Substitutions in an antibody Fv against a DUF2513 domain-containing protein

The target was a DUF2513 domain-containing protein: MKLNPDCLRDVLLVVETNASTSQWVEAKTLLADPRMSSYSYDEIAYHVRQANWAGLLAEVKWFMGAGFLIKDLTPSGHQFLADIREDTNWNKVKSVLKKVGSFSISAITQAAAGVVQADIQKHLGL

The starting Fv, with its heavy chain (HC) and light chain (LC) each numbered sequentially: VH: QVQLVQSGAEVKKPGSSVKVSCKASGGTFSFYVISWVRQAPGQGLEYLGWINEDLGVTKYNEKFKGRVTITADKSTSTAYMELSSLRSEDTAVYYCARFTVPTENPDDEEFYWGQGTMVTVSS VL: DVVMTQSPLSLPVTLGQPASISCRSSQSVLDRDGDTELYWFQQRPGQSPRRLIYKVSNLFSGVPDRFSGSGSGTDFTLKISRVEAEDVGVYYCMQGLYEPYTFGQGTKLEIK

Backbone model:
């Protein structure tokens, strides 16, 4: 399955909204969130696994019967989400990824950091 | 306190179909996975498939190749297994079970089995 | 399908003595996240199966601590340190990684 950057971002957003020190995020919580309404179970599960392997999620437990639990975002997951939360920055990131022809998580995170750095320099008049 | 209560025993002719129900009661059902397993007389356990209605996922053992249909109705907390084109070899006790691997602490609602439903297929 | 092979298929044991049941899978049941999807169930005479062990070695709540599970790769073992009369029944291993999920043939434990 090809990586869908929008699904990846939406997974992280829903995890941020629902995770706490006392609450893991359940698979049904992701599927029920309106932001996830256009993604199938298979696409959501794929992006959860990819995000976990990339170190964006702290811990993911998988169960028989297609269930999973997500503990929280990692510090890297929070940082990435902060960089791409706003649609204006996200659209810039996606535009860069189209130009370079890469949609890997590594390419997405590098592009996100670059877009944020450019915005900071612009606000400082540099 | 979690209980899975199945429909009663059935006697069927070869070539017909059977539909077994499994009603969940007691406990808390926030994550609903029902599996179906059968046991022929004096034999071992054989997996038929499972449904996770919360996630919209259903899986089947391909051995039964379109003869098994598993559905659920959240409003009644009931799962169903239908086996078509029955053969004498389908004579078995059919179990439903809640096969959810537990969270950090597995104590509550996982891996409970129904009482079984005897299905006898006789010519 | 993953074939689960148990041995022995019949296990007569004297009360108070240990019992050991072997389960072998035809291929690894280690998932992509490092969990081994190997389960044990007990079926007492005339009853539905009941849970014993999940993911190789973890006891379900309410299972006596005389039960233990171990193993890795394709070789797994269920042990009972001191067999009691209530342990009579058939024991099944199950793999929960590859569809369809499959059970071992069962091991019938009997008191001599």
């Amino acid at each position: 399955m090809k990586l869908n950057p929008d699904c990846l971002r939406d997974v992280l957003l829903v995890v941020e909204t629902n995770a706490s020190t006392s609450q893991w995020v359940e698979a049904k919580t992701l599927l029920a969130d309106p932001r996830m309404s256009s993604y199938s179970y298979d696409e959501i599960a794929y992006h959860v696994r990819q995000a976990n392997w990339a170190g964006l999620l702290a811990e993911v437990k998988w169960f028989m019967g297609a269930g999973f639990l997500i503990k929280d975002l990692t510090p890297s997951g929070h940082q990435f989400l902060a960089d791409i939360r706003e649609d204006t920055n996200w659209n810039k990131v996606k535009s860069v990824l189209k130009k370079v022809g890469s949609f890997s998580i590594s390419a997405i995170t590098q592009a996100a950091a670059g877009v944020v750095q450019a915005d900071i320099q612009k606000h400082l008049g540099l | 306190q979690v209980q899975l209560v199945q429909s009663g025993a059935e006697v069927k002719k070869p070539g017909s179909s059977v539909k077994v129900s499994c009603k969940a009661s007691g406990g808390t059902f926030s994550f609903y996975v029902i599996s179906w397993v059968r046991q022929a007389p004096g034999q071992g356990l054989e997996y038929l498939g499972w449904i996770n209605e919360d996630l919209g996922v259903t899986k089947y053992n391909e051995k039964f190749k379109g003869r098994v249909t598993i559905t659920a109705d959240k409003s009644t907390s009931t799962a169903y297994m239908e086996l078509s084109s029955l053969r004498s070899e389908d004579t078995a006790v059919y179990y439903c079970a809640r096969f959810t691997v537990p969270t950090e602490n597995p104590d509550d609602e996982e891996f409970y089995w129904g009482q079984g439903t005897m299905v006898t297929v006789s010519s | 399908d993953v074939v689960m092979t148990q041995s022995p298929l019949s296990l007569p044991v004297t009360l108070g003595q240990p019992a050991s049941i072997s389960c072998r899978s035809s291929q690894s049941v280690l998932d992509r996240d490092g969990d081994t999807e190997l389960y044990w169930f007990q079926q007492r005479p005339g009853q539905s199966p009941r849970r014993l062990i999940y993911k190789v070695s973890n006891l379900f709540s309410g299972v006596p601590d005389r039960f233990s599970g171990s193993g890795s790769g394709t070789d797994f073992t269920l042990k009972i340190s001191r067999v009691e009369a209530e342990d009579v029944g058939v024991y099944y291993c199950m793999q929960g990684l590859y569809e369809p999920y499959t059970f071992g043939q069962g091991t019938k434990l009997e008191i001599k």

All structures and effects on binding described here came from a prediction model, not from laboratory measurements.

1. According to the model, HC Asp54→Trp + HC Glu104→Gln likely had little or no effect on binding. In CDR-H2, the tryptophan rested against target Lys28, as the aspartate had. In CDR-H3, the glutamate had lain against target Trp24 and formed a salt bridge with Lys61, whereas the neutral glutamine only grazed Ser22 and Trp24. HC Val57 lost touch with target Ala66, but HC Pro106 reached target Trp24 and Lys61, and HC Phe99 reached target Phe63. Gains and losses may have cancelled out. The starting design remained the incumbent, the design to beat.

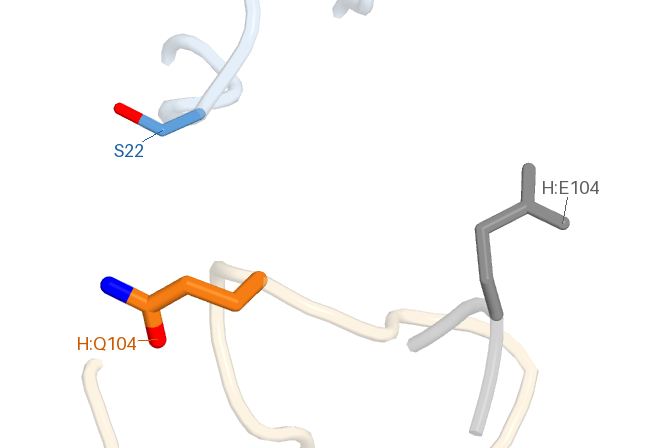
HC Glu104→Gln near target Ser22, with the old binder laid onto the new pose, the old side chain gray, the new one orange and the target residue blue. Here and below, any dashes link polar atoms that lie close in one sampled model; the description keeps to bonds found in a majority of the models.

2. Here HC Leu55→Tyr lowered predicted binding. This CDR-H2 leucine had nestled among target Ala27, Lys28, Leu31, Tyr41 and Ala66, a largely nonpolar patch built mostly from helices. The model could not place the variant reliably, so its contacts were unknown. A long, rigid ring with a polar tip plausibly fitted the patch less well than a branched aliphatic side chain. The leucine stayed.

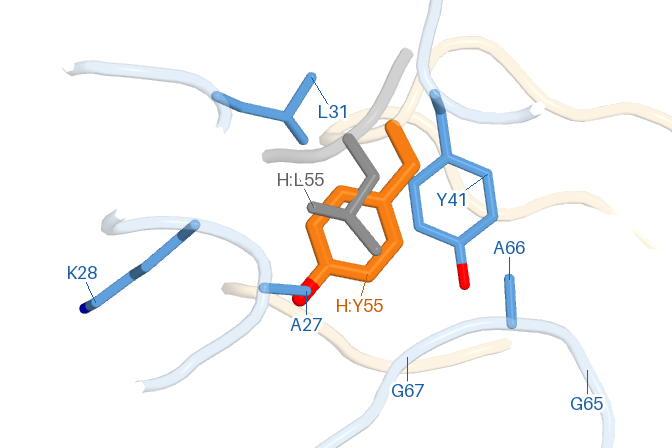
HC Leu55→Tyr among target residues including Ala27, Lys28, Leu31, Tyr41 and Ala66.

3. This round looked at HC Asp54→Gly + LC Tyr101→Arg, and the predicted call was greatly reduced binding. The aspartate had touched target Lys28, and the CDR-L3 tyrosine had leaned on target Met64. No dependable pose emerged for the variant. Glycine may have loosened CDR-H2, or arginine may have brought an unwelcome charge beside the nonpolar methionine, but the effects could not be separated. Neither substitution was kept.

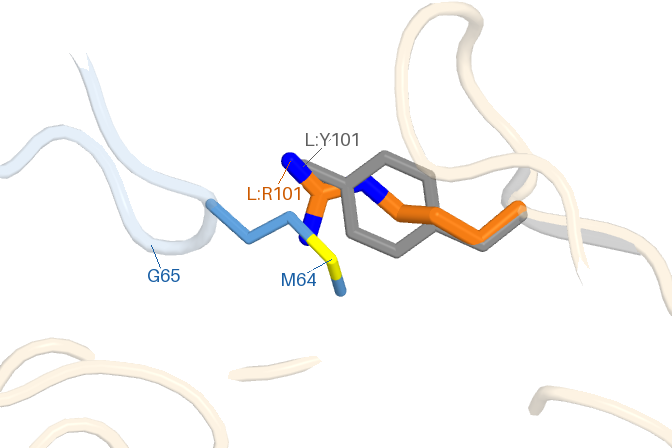
LC Tyr101→Arg beside target Met64 and Gly65, with the variant laid onto the earlier design's pose.

4. Predicted binding after LC Arg32→Glu + LC Asp33→Asn was stronger. The CDR-L1 arginine had pressed against the target's helical residues Arg49 and Trp53, putting like charges close together. Glutamate kept those contacts and formed a salt bridge with Arg49. Next door, the aspartate's own bridge to target Arg49 and its hydrogen bond to Trp62 gave way to a hydrogen bond from asparagine to the backbone of target Val60. LC Tyr101 also gained a hydrogen bond to the backbone of target Gly65. Removing a repulsion while still giving Arg49 an acidic partner was a likely explanation, although neither substitution was tested alone. This variant became the incumbent.

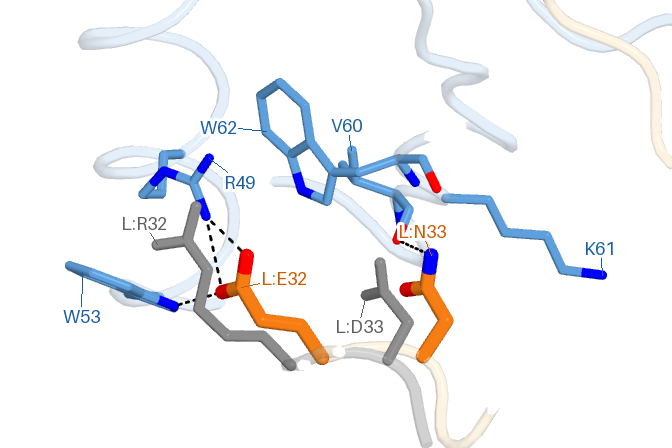
LC Arg32→Glu + LC Asp33→Asn with target Arg49, Trp53, Val60, Lys61 and Trp62, the old binder laid onto the new pose.

5. Once HC Val57→Pro was introduced, the binder was predicted to hold the target far more loosely. The valine had sat against target Ala66, while the variant's placement was too uncertain to interpret. Proline restricts the backbone and lacks an amide hydrogen, so it may have distorted the stretch of CDR-H2 that also carried HC Leu55. The incumbent stood.

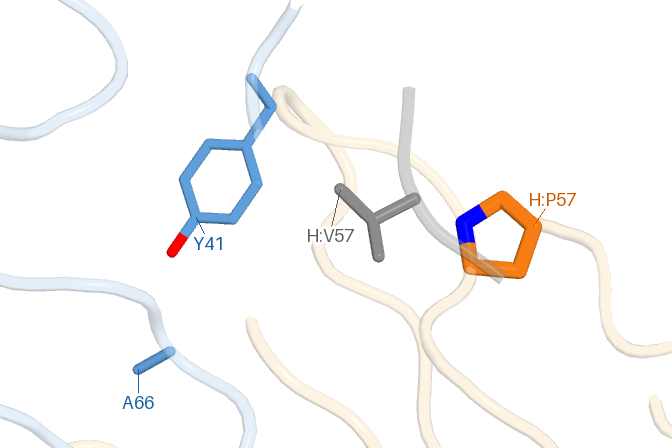
HC Val57→Pro beside target Tyr41 and Ala66.

6. From what the model said, HC Phe99→Tyr likely enhanced binding. In the incumbent, this CDR-H3 phenylalanine had contacted only target Met64. Tyrosine preserved that contact and also met the neighbouring Phe63. No hydrogen bond to the target appeared for the added hydroxyl, so the benefit may have come from seating the ring more fully across this hydrophobic surface. The substitution was carried forward.

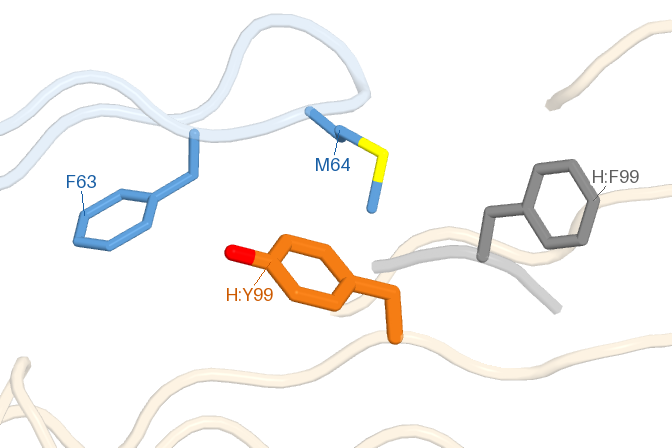
HC Phe99→Tyr with target Phe63 and Met64.

7. Here HC Pro106→Phe + LC Glu37→Ile lowered computed binding. The CDR-H3 proline had fitted against target Trp24, Lys61 and Leu69, and phenylalanine exchanged Lys61 for Phe63. The CDR-L1 glutamate had only brushed target Trp62, and isoleucine made no lasting contact. Elsewhere, HC Phe31 traded target Gly67 for Glu26 and Leu69, and HC Lys59 gained a salt bridge to target Asp42, while HC Trp50 lost target Ala66 and HC Asp54 lost target Lys28. These scattered changes suggested a shifted fit, perhaps because proline had helped shape its loop, but either substitution could have been responsible. Both were dropped.

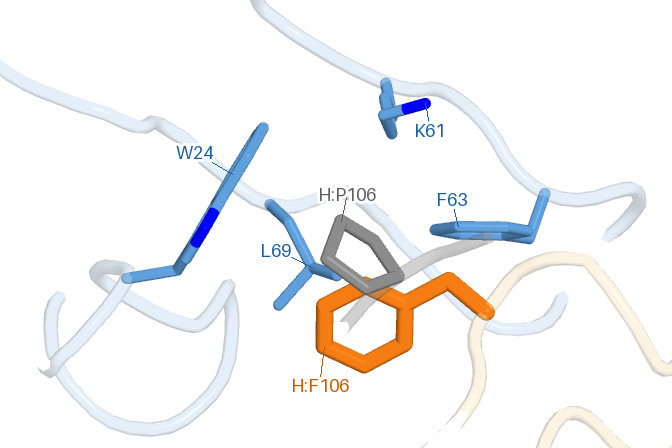
HC Pro106→Phe with target Trp24, Lys61, Phe63 and Leu69.

8. This round examined HC Ser30→Asn + HC Val101→Leu, and the prediction was reduced binding. In CDR-H1, asparagine preserved the serine's backbone hydrogen bond to target Lys28 but lost its contact with Glu26. In CDR-H3, leucine touched target Phe63 as valine had. However, HC Phe31 came away from Phe63, and HC Thr103 lost a hydrogen bond to target Gln23. Both replacements were larger than the originals, and either might have nudged its neighbours out of place. The incumbent was unchanged.

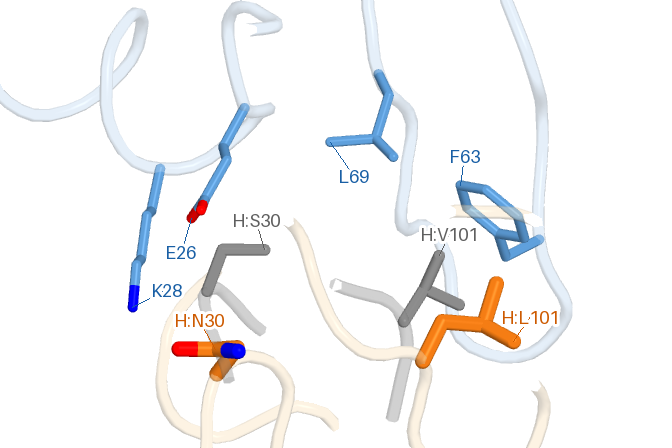
HC Ser30→Asn + HC Val101→Leu with target Glu26, Lys28, Phe63 and Leu69.

9. Modelled binding after HC Val57→Leu + LC Asp31→Asn was stronger. The valine had touched target Tyr41 and Ala66, whereas leucine touched only Tyr41. The CDR-L1 asparagine skimmed target Trp62 just as aspartate had. The visible gain lay nearby, in a new salt bridge between LC Asp35 and target Lys61. Removing a negative charge may have let CDR-L1 settle differently, but the contacts at the substituted positions did not themselves explain the result. Both substitutions passed into the new incumbent.

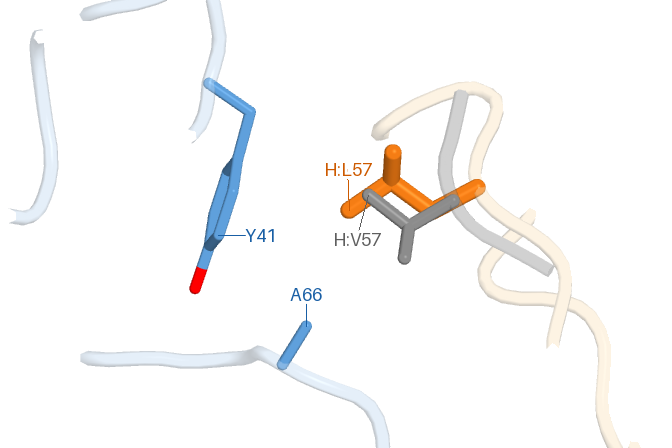
HC Val57→Leu beside target Tyr41 and Ala66.

10. With LC Tyr39→Trp + LC Met94→Trp in place, the binder was expected to hold the target about as before. Both original residues had bordered target Met64, and so did both tryptophans. HC Glu109 gained contact with target Phe63, and LC Asn33 with target Trp62. Against that, HC Phe111 left Met64, LC Glu32 lost a hydrogen bond to Trp62, and LC Asp35 lost its bridge to target Lys61. Extra bulk around an already well-covered methionine seemed only to redistribute contacts, and the incumbent was retained.

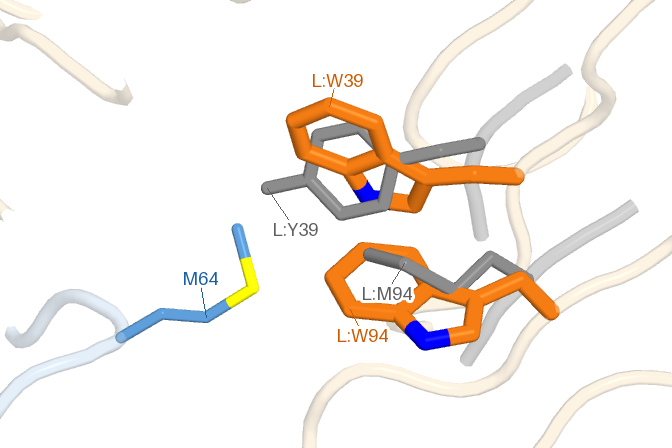
LC Tyr39→Trp + LC Met94→Trp around target Met64.

11. By the model's account, HC Tyr99→Phe likely diminished binding by a large margin. This reversal of round 6 kept the contact with target Met64 but gave up Phe63. HC Phe31 and HC Val101 also parted from Phe63, and the former lost target Gly67 too. A new contact between HC Thr100 and target Met64 evidently did not compensate. Because only a hydroxyl had been removed, the result suggested that tyrosine helped organize the whole group of side chains around Phe63. The tyrosine stayed.

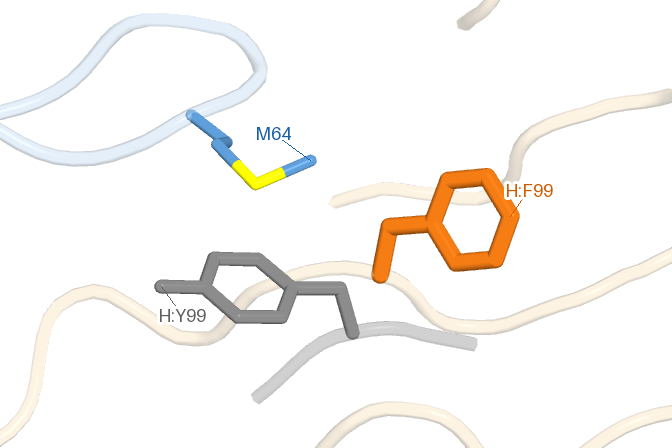
HC Tyr99→Phe beside target Met64, with the old binder laid onto the new pose.

12. Here HC Tyr99→Phe + HC Thr103→Ser sharply lowered predicted binding. The contacts with target Phe63 and Gly67 that had vanished in round 11 vanished again. The CDR-H3 threonine had made a backbone-to-backbone hydrogen bond with target Trp24 and rested on Glu26, whereas serine merely grazed Phe63 and Leu69. LC Glu32 gained a hydrogen bond to target Trp53. Since the phenylalanine alone had been very costly, this round showed only that serine did not rescue it. Neither substitution was kept.

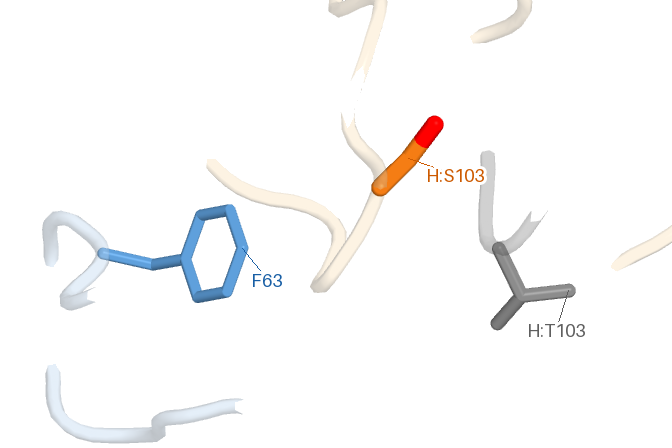
HC Thr103→Ser near target Phe63, with the old binder laid onto the new pose.

13. This round looked at HC Leu55→His + LC Tyr101→Gln, and the predicted call was much weaker binding. Histidine retained the leucine's contacts with target Leu31 and Tyr41 but lost Ala27, Lys28 and Ala66. Glutamine scarcely reached target Met64 and lacked the tyrosine's hydrogen bond to the Gly65 backbone. The bridge from LC Asp35 to target Lys61 also disappeared. Each substitution put a more polar side chain at a largely nonpolar surface, so both may have contributed. The incumbent held.

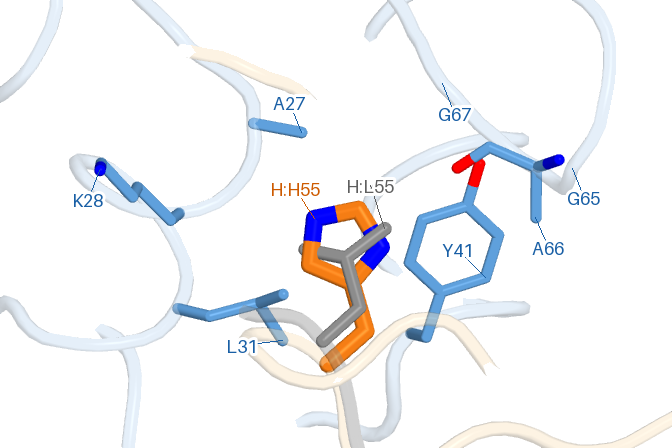
HC Leu55→His among target residues including Ala27, Lys28, Leu31, Tyr41 and Ala66.

14. Computed binding after HC Leu55→Met + LC Asn31→Gly was weaker. Methionine reached the same target residues as leucine, while glycine gave up the asparagine's faint touch on target Trp62. Beside it, LC Glu32 lost its packing and hydrogen bond with Trp62, and LC Asn33 left target Lys61. New contacts joined HC Thr103, HC Glu109 and LC Glu32 to target Leu69, Phe63 and Trp53, respectively. Glycine may have made CDR-L1 too mobile, though a cost from the more flexible methionine could not be excluded. The pair was discarded.

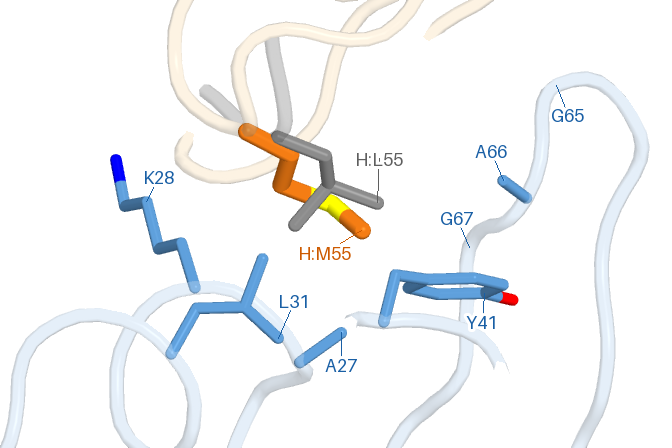
HC Leu55→Met among target residues including Ala27, Lys28, Leu31, Tyr41 and Ala66.

The best design overall was the incumbent from round 9, carrying HC Val57→Leu + HC Phe99→Tyr + LC Asp31→Asn + LC Arg32→Glu + LC Asp33→Asn. It was predicted to bind far better than the starting Fv, and its interface was modelled with confidence.

Its sequence was: VH: QVQLVQSGAEVKKPGSSVKVSCKASGGTFSFYVISWVRQAPGQGLEYLGWINEDLGLTKYNEKFKGRVTITADKSTSTAYMELSSLRSEDTAVYYCARYTVPTENPDDEEFYWGQGTMVTVSS VL: DVVMTQSPLSLPVTLGQPASISCRSSQSVLNENGDTELYWFQQRPGQSPRRLIYKVSNLFSGVPDRFSGSGSGTDFTLKISRVEAEDVGVYYCMQGLYEPYTFGQGTKLEIK

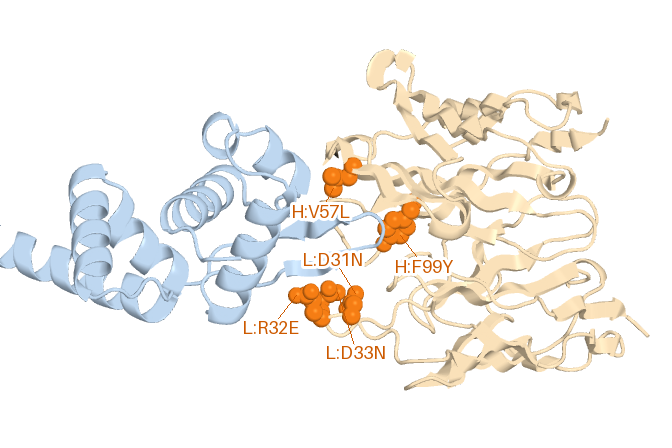
The whole final complex, with the target pale blue, the binder pale orange and the side chains that differ from the start shown as orange spheres.

Against this target, the predictions favored aromatic and other nonpolar side chains around its Phe63 and Met64. HC Tyr99 spanned both and was the only residue whose benefit was isolated. HC Phe31 and HC Val101 joined it at Phe63, while HC Phe111, LC Tyr39, LC Met94 and LC Tyr101 surrounded Met64. HC Asn52 and LC Tyr101 supplied hydrogen bonds to the backbone of target Gly65. At the patch around target Leu31 and Tyr41, no variant that replaced HC Leu55 matched it, and HC position 57 accommodated the aliphatic valine or leucine.

Toward the target's basic residues, the predictions favored well-placed acids: LC Glu32 faced Arg49, LC Asp35 and HC Asp107 faced Lys61, and HC Asp54 faced Lys28, although that aspartate was once replaced without net cost. Neutral asparagines at LC positions 31 and 33 belonged to improved pairs, so placement seemed to matter more than total charge. The predictions argued against tyrosine at HC 55, proline at HC 57 and phenylalanine at HC 99. On the less certain evidence of paired substitutions, they also discouraged a positive charge facing target Arg49, glycine in the contact loops, arginine or glutamine in place of LC Tyr101, and extra bulk at HC positions 30, 101 and 106.